# Mutating a minibinder against a MarR family regulator

The target is a DNA-binding MarR family transcriptional regulator from Actinomycetes.

Target sequence: MTEIDTTGTRELAKALVGLSHHVLHMFNDIGRGHDLTAQQTELVCAVIVRDRVRMSDLGKVMHLEKSNLSGLVDRTEKRGLIMRRRDPEDRRVTYVELTEEGRQVATSTHCEVTRRLNDLVAQLPAEVQLSLTEVVEKITES

Starting binder sequence: MLKILSKEEMEREAREAYEEAGRRVPEDSEDARFILSYLDDLFKFLDENEGGSPLYRLKLLGFQAAKTYIRSFQ

Folding the sequences together gives this model.
């Protein structure tokens, strides 16, 4: 049996698995402290950086279809961290806002996510950080 | 080119990958612990989360790499 040398491919594959695992573990770790799934952690971070956000805009940010987003919002609302509110000037528009507890949790969570992501790349030269950004965006967009 | 897998497709392929890892990767090896830990966490992620989000896309990248890693063993 003739095989192509896979040593370099194996090492790259292992590195990518490791990176993905590390980031998932980070989100799980941060979320576990607040009894949140990784995706609920993503959601509350998205809401706090926007203060309040229309459901339609949140769907775009989260890249979720309407029904999937509604389910995620429902579960997070049951946790007492967010709430839906209708626009007083247009009742067809629904916003998602943080509750008082939600703001405390989201602030802590967002700060920790930001800190840990920055720590991952902090030792790299700025030029390398920019190049890595471009590569990752290209790989994940297809 | 990274192909987007639905949640259902990724779950099915992850179960297949788990079995393939058992056949290809030496039992009780550091490599086995590494990859099986990843797959266990992937199953939990899929059970708890919706498909399509940015975090989901990161998991998809890692999973495609995991399949390549497993297949690098004879």
């Amino acid at each position: 049996m003739t095989e192509i040398d896979t040593t370099g491919t194996r090492e790259l594959a292992k590195a990518l698995v490791g990176l993905s695992h590390h980031v998932l573990h980070m989100f799980n770790d941060i979320g576990r402290g607040h009894d949140l799934t990784a995706q609920q952690t993503e959601l509350v971070c998205a809401v706090i950086v926007r203060d309040r956000v229309r459901m339609s805009d949140l769907g775009k940010v989260m890249h979720l279809e309407k029904s999937n987003l509604s389910g995620l919002v429902d579960r997070t609302e049951k946790r007492g961290l967010i709430m839906r509110r209708r626009d007083p000037e247009d009742r067809r528009v629904t916003y998602v806002e943080l509750t008082e507890e939600g703001r405390q949790v989201a602030t802590s969570t967002h700060c920790e996510v930001t800190r840990r992501l920055n720590d991952l790349v902090a030792q790299l030269p700025a030029e390398v950080q920019l190049s890595l950004t471009e590569v990752v965006e290209k790989i994940t967009e297809s | 080119m990274l192909k987007i897998l639905s949640k259902e497709e990724m779950e099915r392929e992850a179960r297949e990958a788990y079995e393939e890892a058992g056949r290809r990767v030496p039992e009780d090896s550091e490599d086995a612990r590494f990859i099986l830990s990843y797959l266990d966490d992937l199953f939990k992620f899929l059970d708890e989360n919706e498909g399509g989000s940015p975090l989901y896309r990161l998991k998809l990248l890692g999973f495609q790499a995991a399949k390549t890693y497993i297949r690098s063993f004879q």

None of these binders has been made or assayed, so all structures and binding effects are predictions.

## The helical face and the N-terminus

Round 1 makes A66L in the binder's helix 3, where alanine only grazes target V17. Under this variant, interaction with the target is predicted to be essentially unaffected. The leucine rests against V17, and binder D31 gains a salt bridge to target K14. There seems to be room for a larger side chain but little reward for it, and the starting design remains the running best.

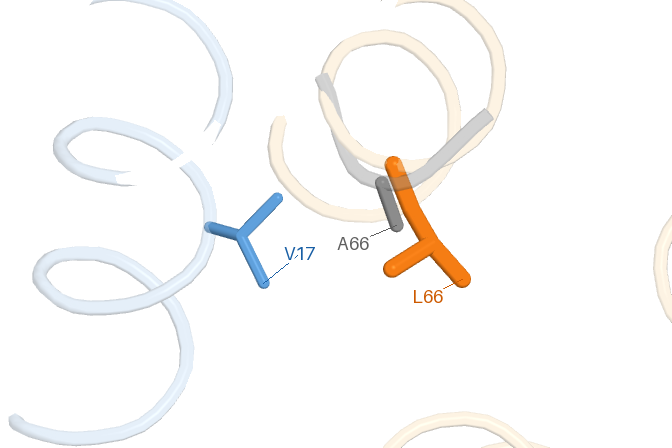
Binder mutation A66L beside target V17, with the old side chain in gray, the new one in orange and the target in blue. Dashes in these pictures mark polar contacts in a single prediction; the discussion ignores those that don't recur across predictions.

Round 2 tries F34S in helix 2, replacing a ring that lies against target K14 and V17. The prediction is that F34S makes the design bind worse. The model cannot place the variant reliably, so its contacts are unknown. Serine is probably too small and polar to cover the valine and the hydrocarbon stem of the lysine.

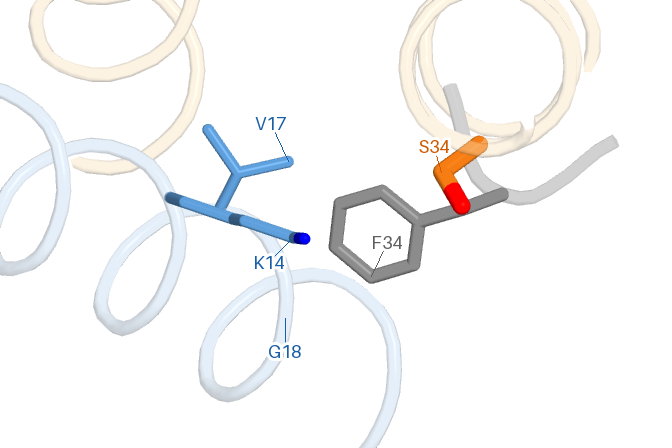
Binder mutation F34S with target K14, V17 and G18.

Round 3 puts M1D at the N-terminus, where methionine has no consistent contact with the target. Should M1D be made, recognition of the target is expected to continue unaltered. Aspartate finds no lasting partner either. Contacts shift elsewhere, with binder D41 gaining a hydrogen bond to target H25 and binder S53 losing one to target Q39, but the terminal side chain seems to matter little.

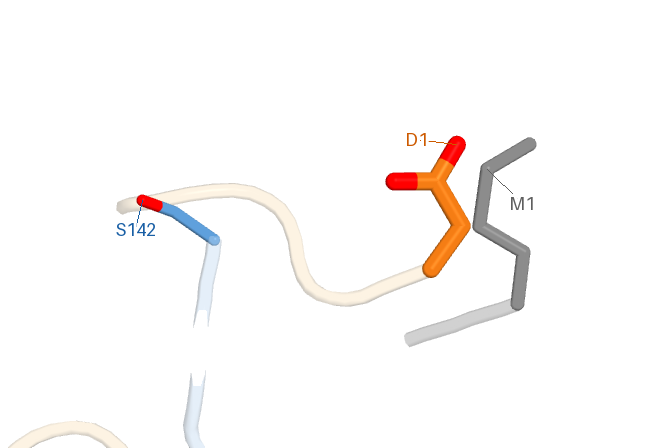
Binder mutation M1D with target S142.

Round 4 makes G62Y in helix 3, where glycine brushes target L16, V17 and S20. In this model, G62Y appears to leave the binder far worse at binding the target. No dependable complex emerges. Having no side chain probably lets this part of the binder sit close to the target helix, leaving nowhere for a tyrosine ring to go.

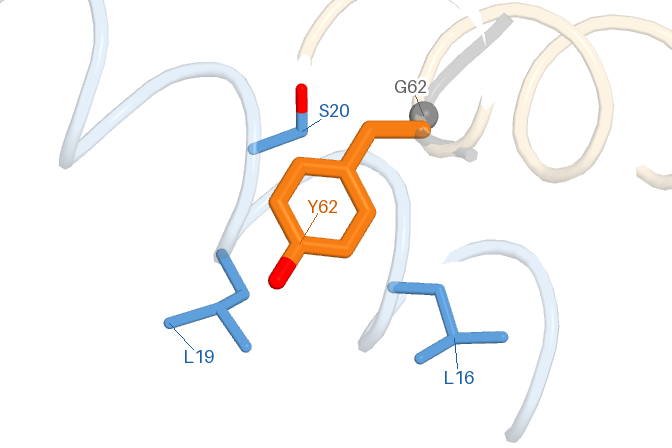
The G62Y variant laid onto the earlier design's pose, with target L16, L19 and S20.

Round 5 tries Y38W in helix 2, where tyrosine leans on target V17 and H21. The mutant is predicted to bind less avidly than the running best. Its position on the target is uncertain, but a plausible reading is that the larger, fused ring system fits poorly where a single ring sat.

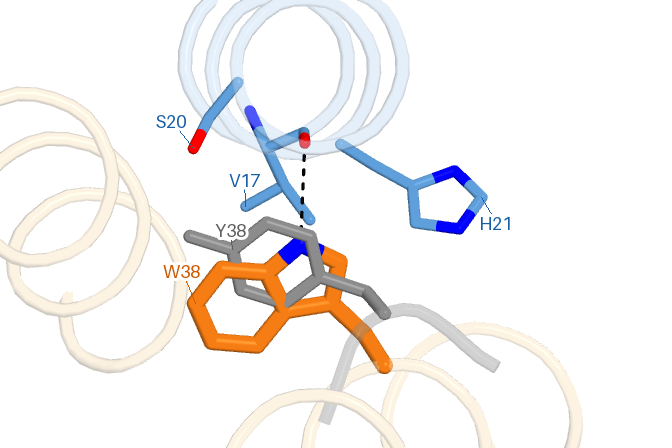
Binder mutation Y38W with target V17, S20 and H21.

Round 6 makes L58A in helix 3. This leucine nestles against target S20 and V23, and its backbone hydrogen bonds to S20. Under the L58A variant, the modelled interaction is disfavoured, and no bound arrangement can be trusted. Alanine offers the same backbone groups, so the likely cost is the missing hydrophobic bulk. The starting design is still the running best.

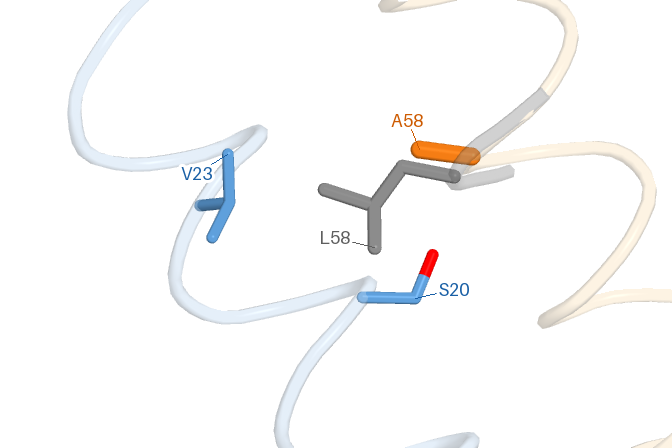
Binder mutation L58A with target S20 and V23.

## The connecting loop and the start of helix 3

Round 7 tries E50T in the loop between helices 2 and 3. The glutamate forms a salt bridge with target R75, touches target N68 and hydrogen bonds through its backbone to target Q39. By the computed result, E50T makes the design bind no differently. Threonine lies against Q39 and gives up the salt bridge, while binder N49 and S53 lose their hydrogen bonds to Q39. New hydrogen bonds from binder Y38 to target S20 and binder D41 to target H25 may compensate, or the lost contacts may be worth little.

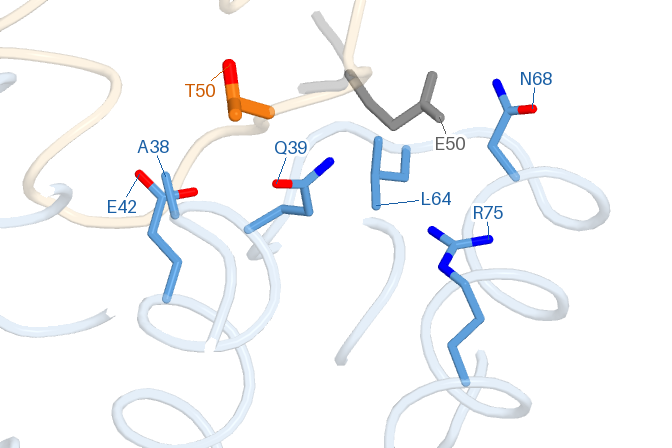
Binder mutation E50T with target residues including Q39, N68 and R75.

Round 8 makes K59Q in helix 3, where lysine rests on target L24. Should K59Q be made, predicted recognition of the target improves greatly. Glutamine keeps the L24 contact, settles against target S20 and hydrogen bonds to its backbone. Elsewhere, binder I35 meets target V17, binder D41 hydrogen bonds to target H25, and the backbone of binder G62 hydrogen bonds to S20. Partly burying a lysine's charge is costly, so a neutral side chain probably lets the helices seat more snugly. K59Q is carried forward in the new running best.

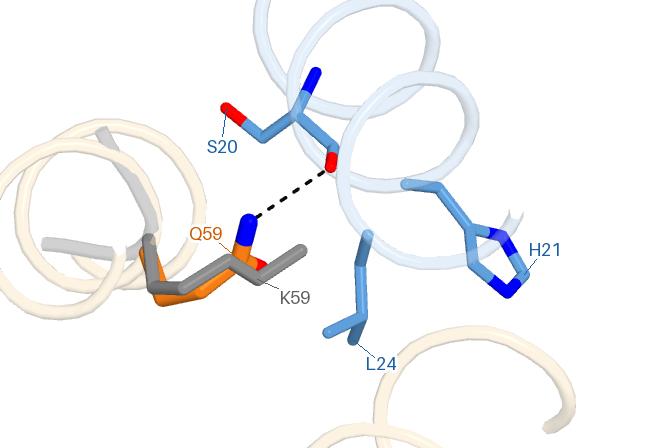
Binder mutation K59Q with target S20, H21 and L24.

Round 9 tries E50D, shortening the loop glutamate that contacts target Q39, N68 and R75. In this model, the binder appears no better or worse at binding the target. Aspartate keeps the backbone hydrogen bond to Q39 and the contact with N68, but loses the salt bridge to R75. Together with E50T, this suggests that the bridge is dispensable. E50 stays.

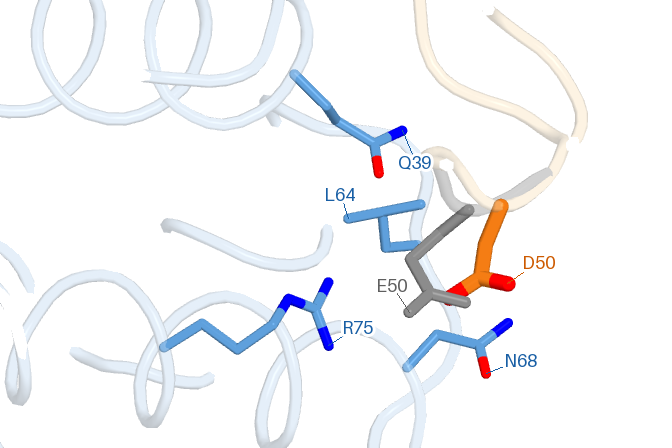
Binder mutation E50D with target Q39, L64, N68 and R75.

Round 10 makes L55A near the start of helix 3. The leucine sits against target F27 and A38, with a backbone hydrogen bond to target E42. The mutant is expected to bind less avidly than the running best. Alanine preserves that bond and touches E42, but no longer reaches F27 or A38. Binder S53 also slips from target L64, and binder L58 loses its packing against target S20. Uncovering the hydrophobic patch is the likeliest cause.

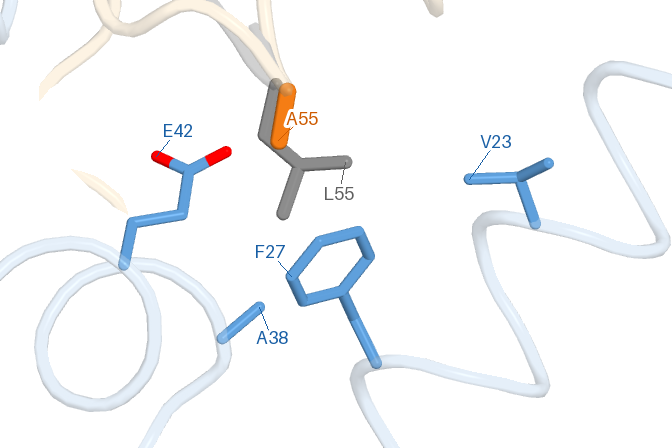
Binder mutation L55A with target V23, F27, A38 and E42.

## Around target H21 and Q39

Round 11 tries Y38F, removing the hydroxyl from the helix 2 ring that lies on target V17 and H21. Under this variant, interaction with the target is predicted to be favoured. Phenylalanine keeps those contacts. The backbone of binder G52 gains a hydrogen bond to target Q39, and target S20 gains one from binder Q59 while losing one from binder G62. Read alongside Y38W, this suggests that the site suits a plain, compact ring, perhaps because the hydroxyl sheds water without enough in return. Y38F joins K59Q in the running best.

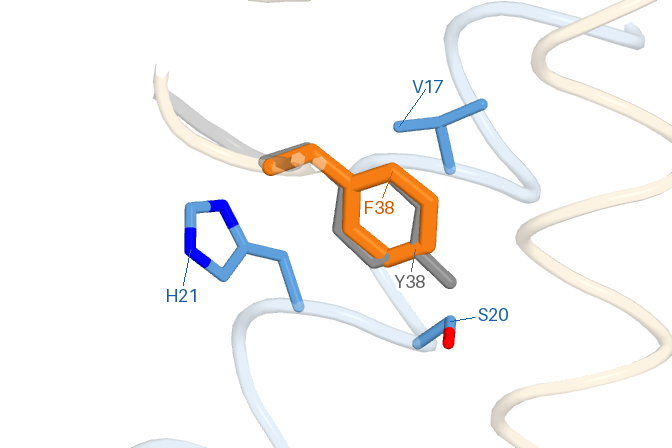
Binder mutation Y38F with target V17, S20 and H21.

Round 12 makes L55K, at the leucine that covers target F27 and A38 and bonds through its backbone to target E42. The prediction is that L55K makes the design bind far worse. Lysine still touches F27 and forms a salt bridge with E42, but the A38 contact and the backbone bond disappear. The binder's loop also loses hydrogen bonds, from G51 to target N68 and from G52 and S53 to target Q39. The salt bridge apparently cannot pay for a charge in a hydrophobic patch and a disturbed loop.

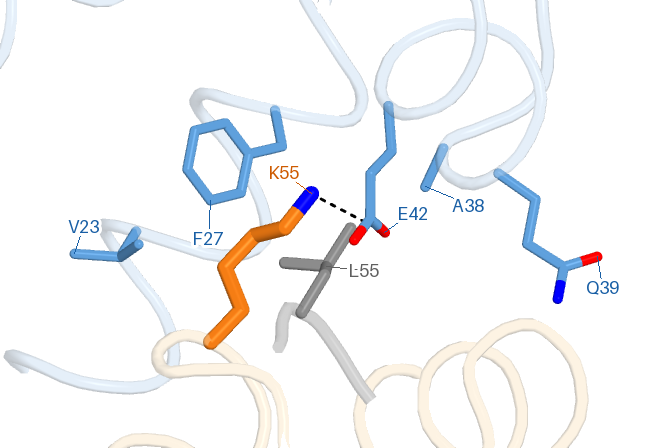
Binder mutation L55K with target residues including F27, A38 and E42.

Round 13 tries E50F, putting a ring in place of the loop glutamate that contacts target Q39, N68 and R75. Should E50F be made, recognition of the target is expected to deteriorate. Phenylalanine keeps the backbone bond to Q39 and spreads over target N68, L72 and R75, but binder N49 and G52 lose hydrogen bonds to Q39, as does binder G51 to N68. Since threonine and aspartate manage without the salt bridge, the likelier problem is that accommodating the ring distorts the loop.

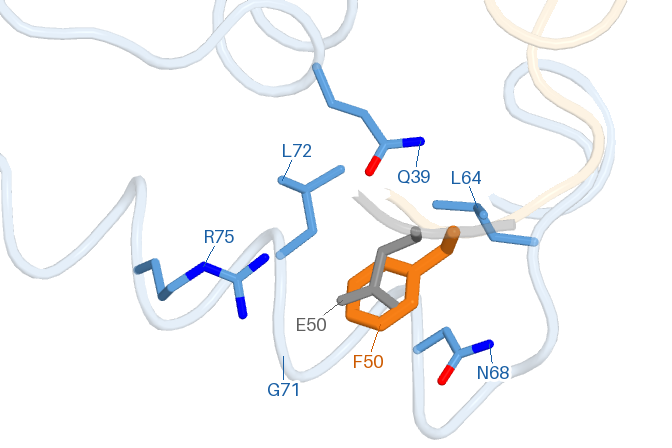
Binder mutation E50F with target residues including Q39, N68, L72 and R75.

## Along helix 3

Round 14 makes Q59M, replacing the glutamine that hydrogen bonds to target S20 and lies against target L24. In this model, Q59M appears to leave binding no better or worse. Methionine fits against S20 and L24 without the hydrogen bonds. The benefit of K59Q may therefore come mostly from removing the charge, although methionine's packing could also be standing in for the bonds. Q59 stays.

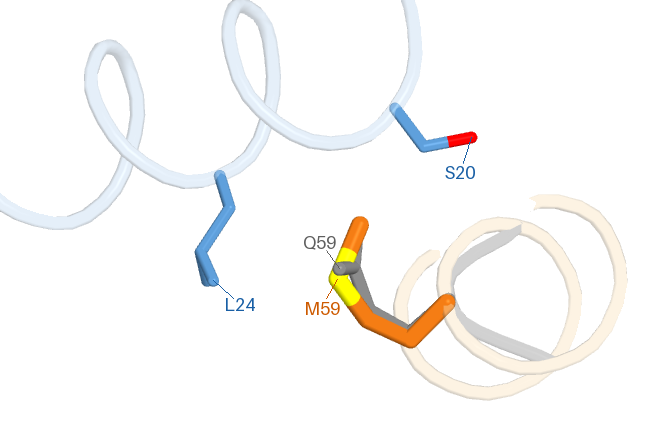
Binder mutation Q59M with target S20 and L24.

Round 15 tries Y69M toward the end of helix 3, where tyrosine lies along target R10 and K14. The mutant is predicted to bind less avidly than the running best. Methionine keeps K14 but loses R10, and binder I35 parts from target V17, although binder D31 gains a salt bridge to K14. A broad ring probably spans these long target side chains better than a narrow, flexible one can.

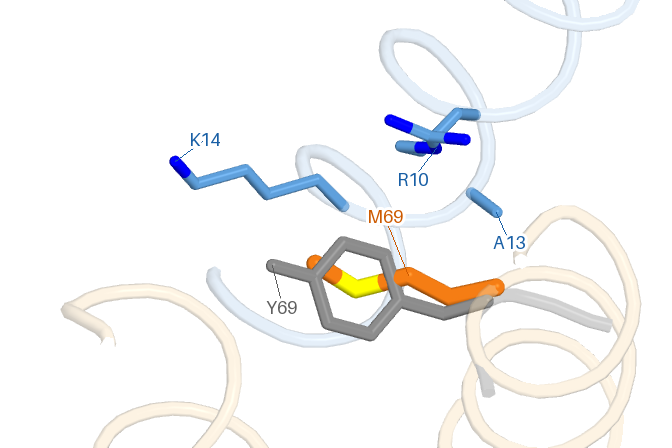
Binder mutation Y69M with target R10, A13 and K14.

Round 16 makes L58K, at the leucine that sits against target S20 and V23. Under this variant, the modelled interaction is strongly disfavoured, and the binder has no reliable placement. Alanine here removes hydrophobic bulk, whereas lysine probably brings the cost of burying a charge beside V23.

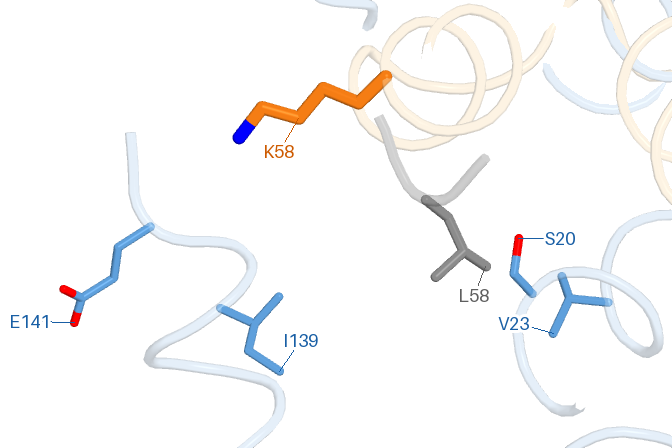
The L58K variant laid onto the earlier design's pose, with target S20, V23, I139 and E141.

## The interface as a whole

The best design overall carries K59Q and Y38F. It is predicted to bind far better than the starting design, and its interface is modelled with confidence.

Final binder sequence: MLKILSKEEMEREAREAYEEAGRRVPEDSEDARFILSFLDDLFKFLDENEGGSPLYRLQLLGFQAAKTYIRSFQ

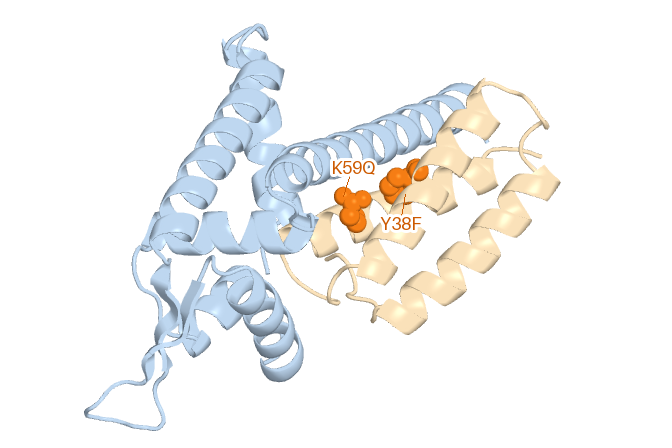
The whole final complex, with the target in pale blue, the binder in pale orange and the side chains that differ from the start as orange spheres.

The predictions favour a close-fitting, largely uncharged binder face against the target's helical stretch from R10 to F27. On binder helix 2, that means phenylalanine at 34, over target K14 and V17, and at 38, over target V17 and H21. On helix 3, it means leucine at 55 for target F27 and A38, leucine at 58 for target S20 and V23, and tyrosine at 69 along target R10 and K14. Binder position 59 does best with a neutral side chain such as glutamine or methionine, and position 62 probably needs to stay very small.

The predictions also favour preserving the binder loop's hydrogen bonds to target Q39 and N68, though position 50 tolerates threonine or aspartate, and positions 1 and 66 accept the mutations tried. They argue against lysine at 55, 58 or 59, small side chains at 34, 55 or 58, tryptophan at 38, methionine at 69, and aromatic rings at 50 or 62. An added salt bridge or extra packing does not by itself improve predicted binding here, so judge each new contact alongside what the rest of the interface gives up.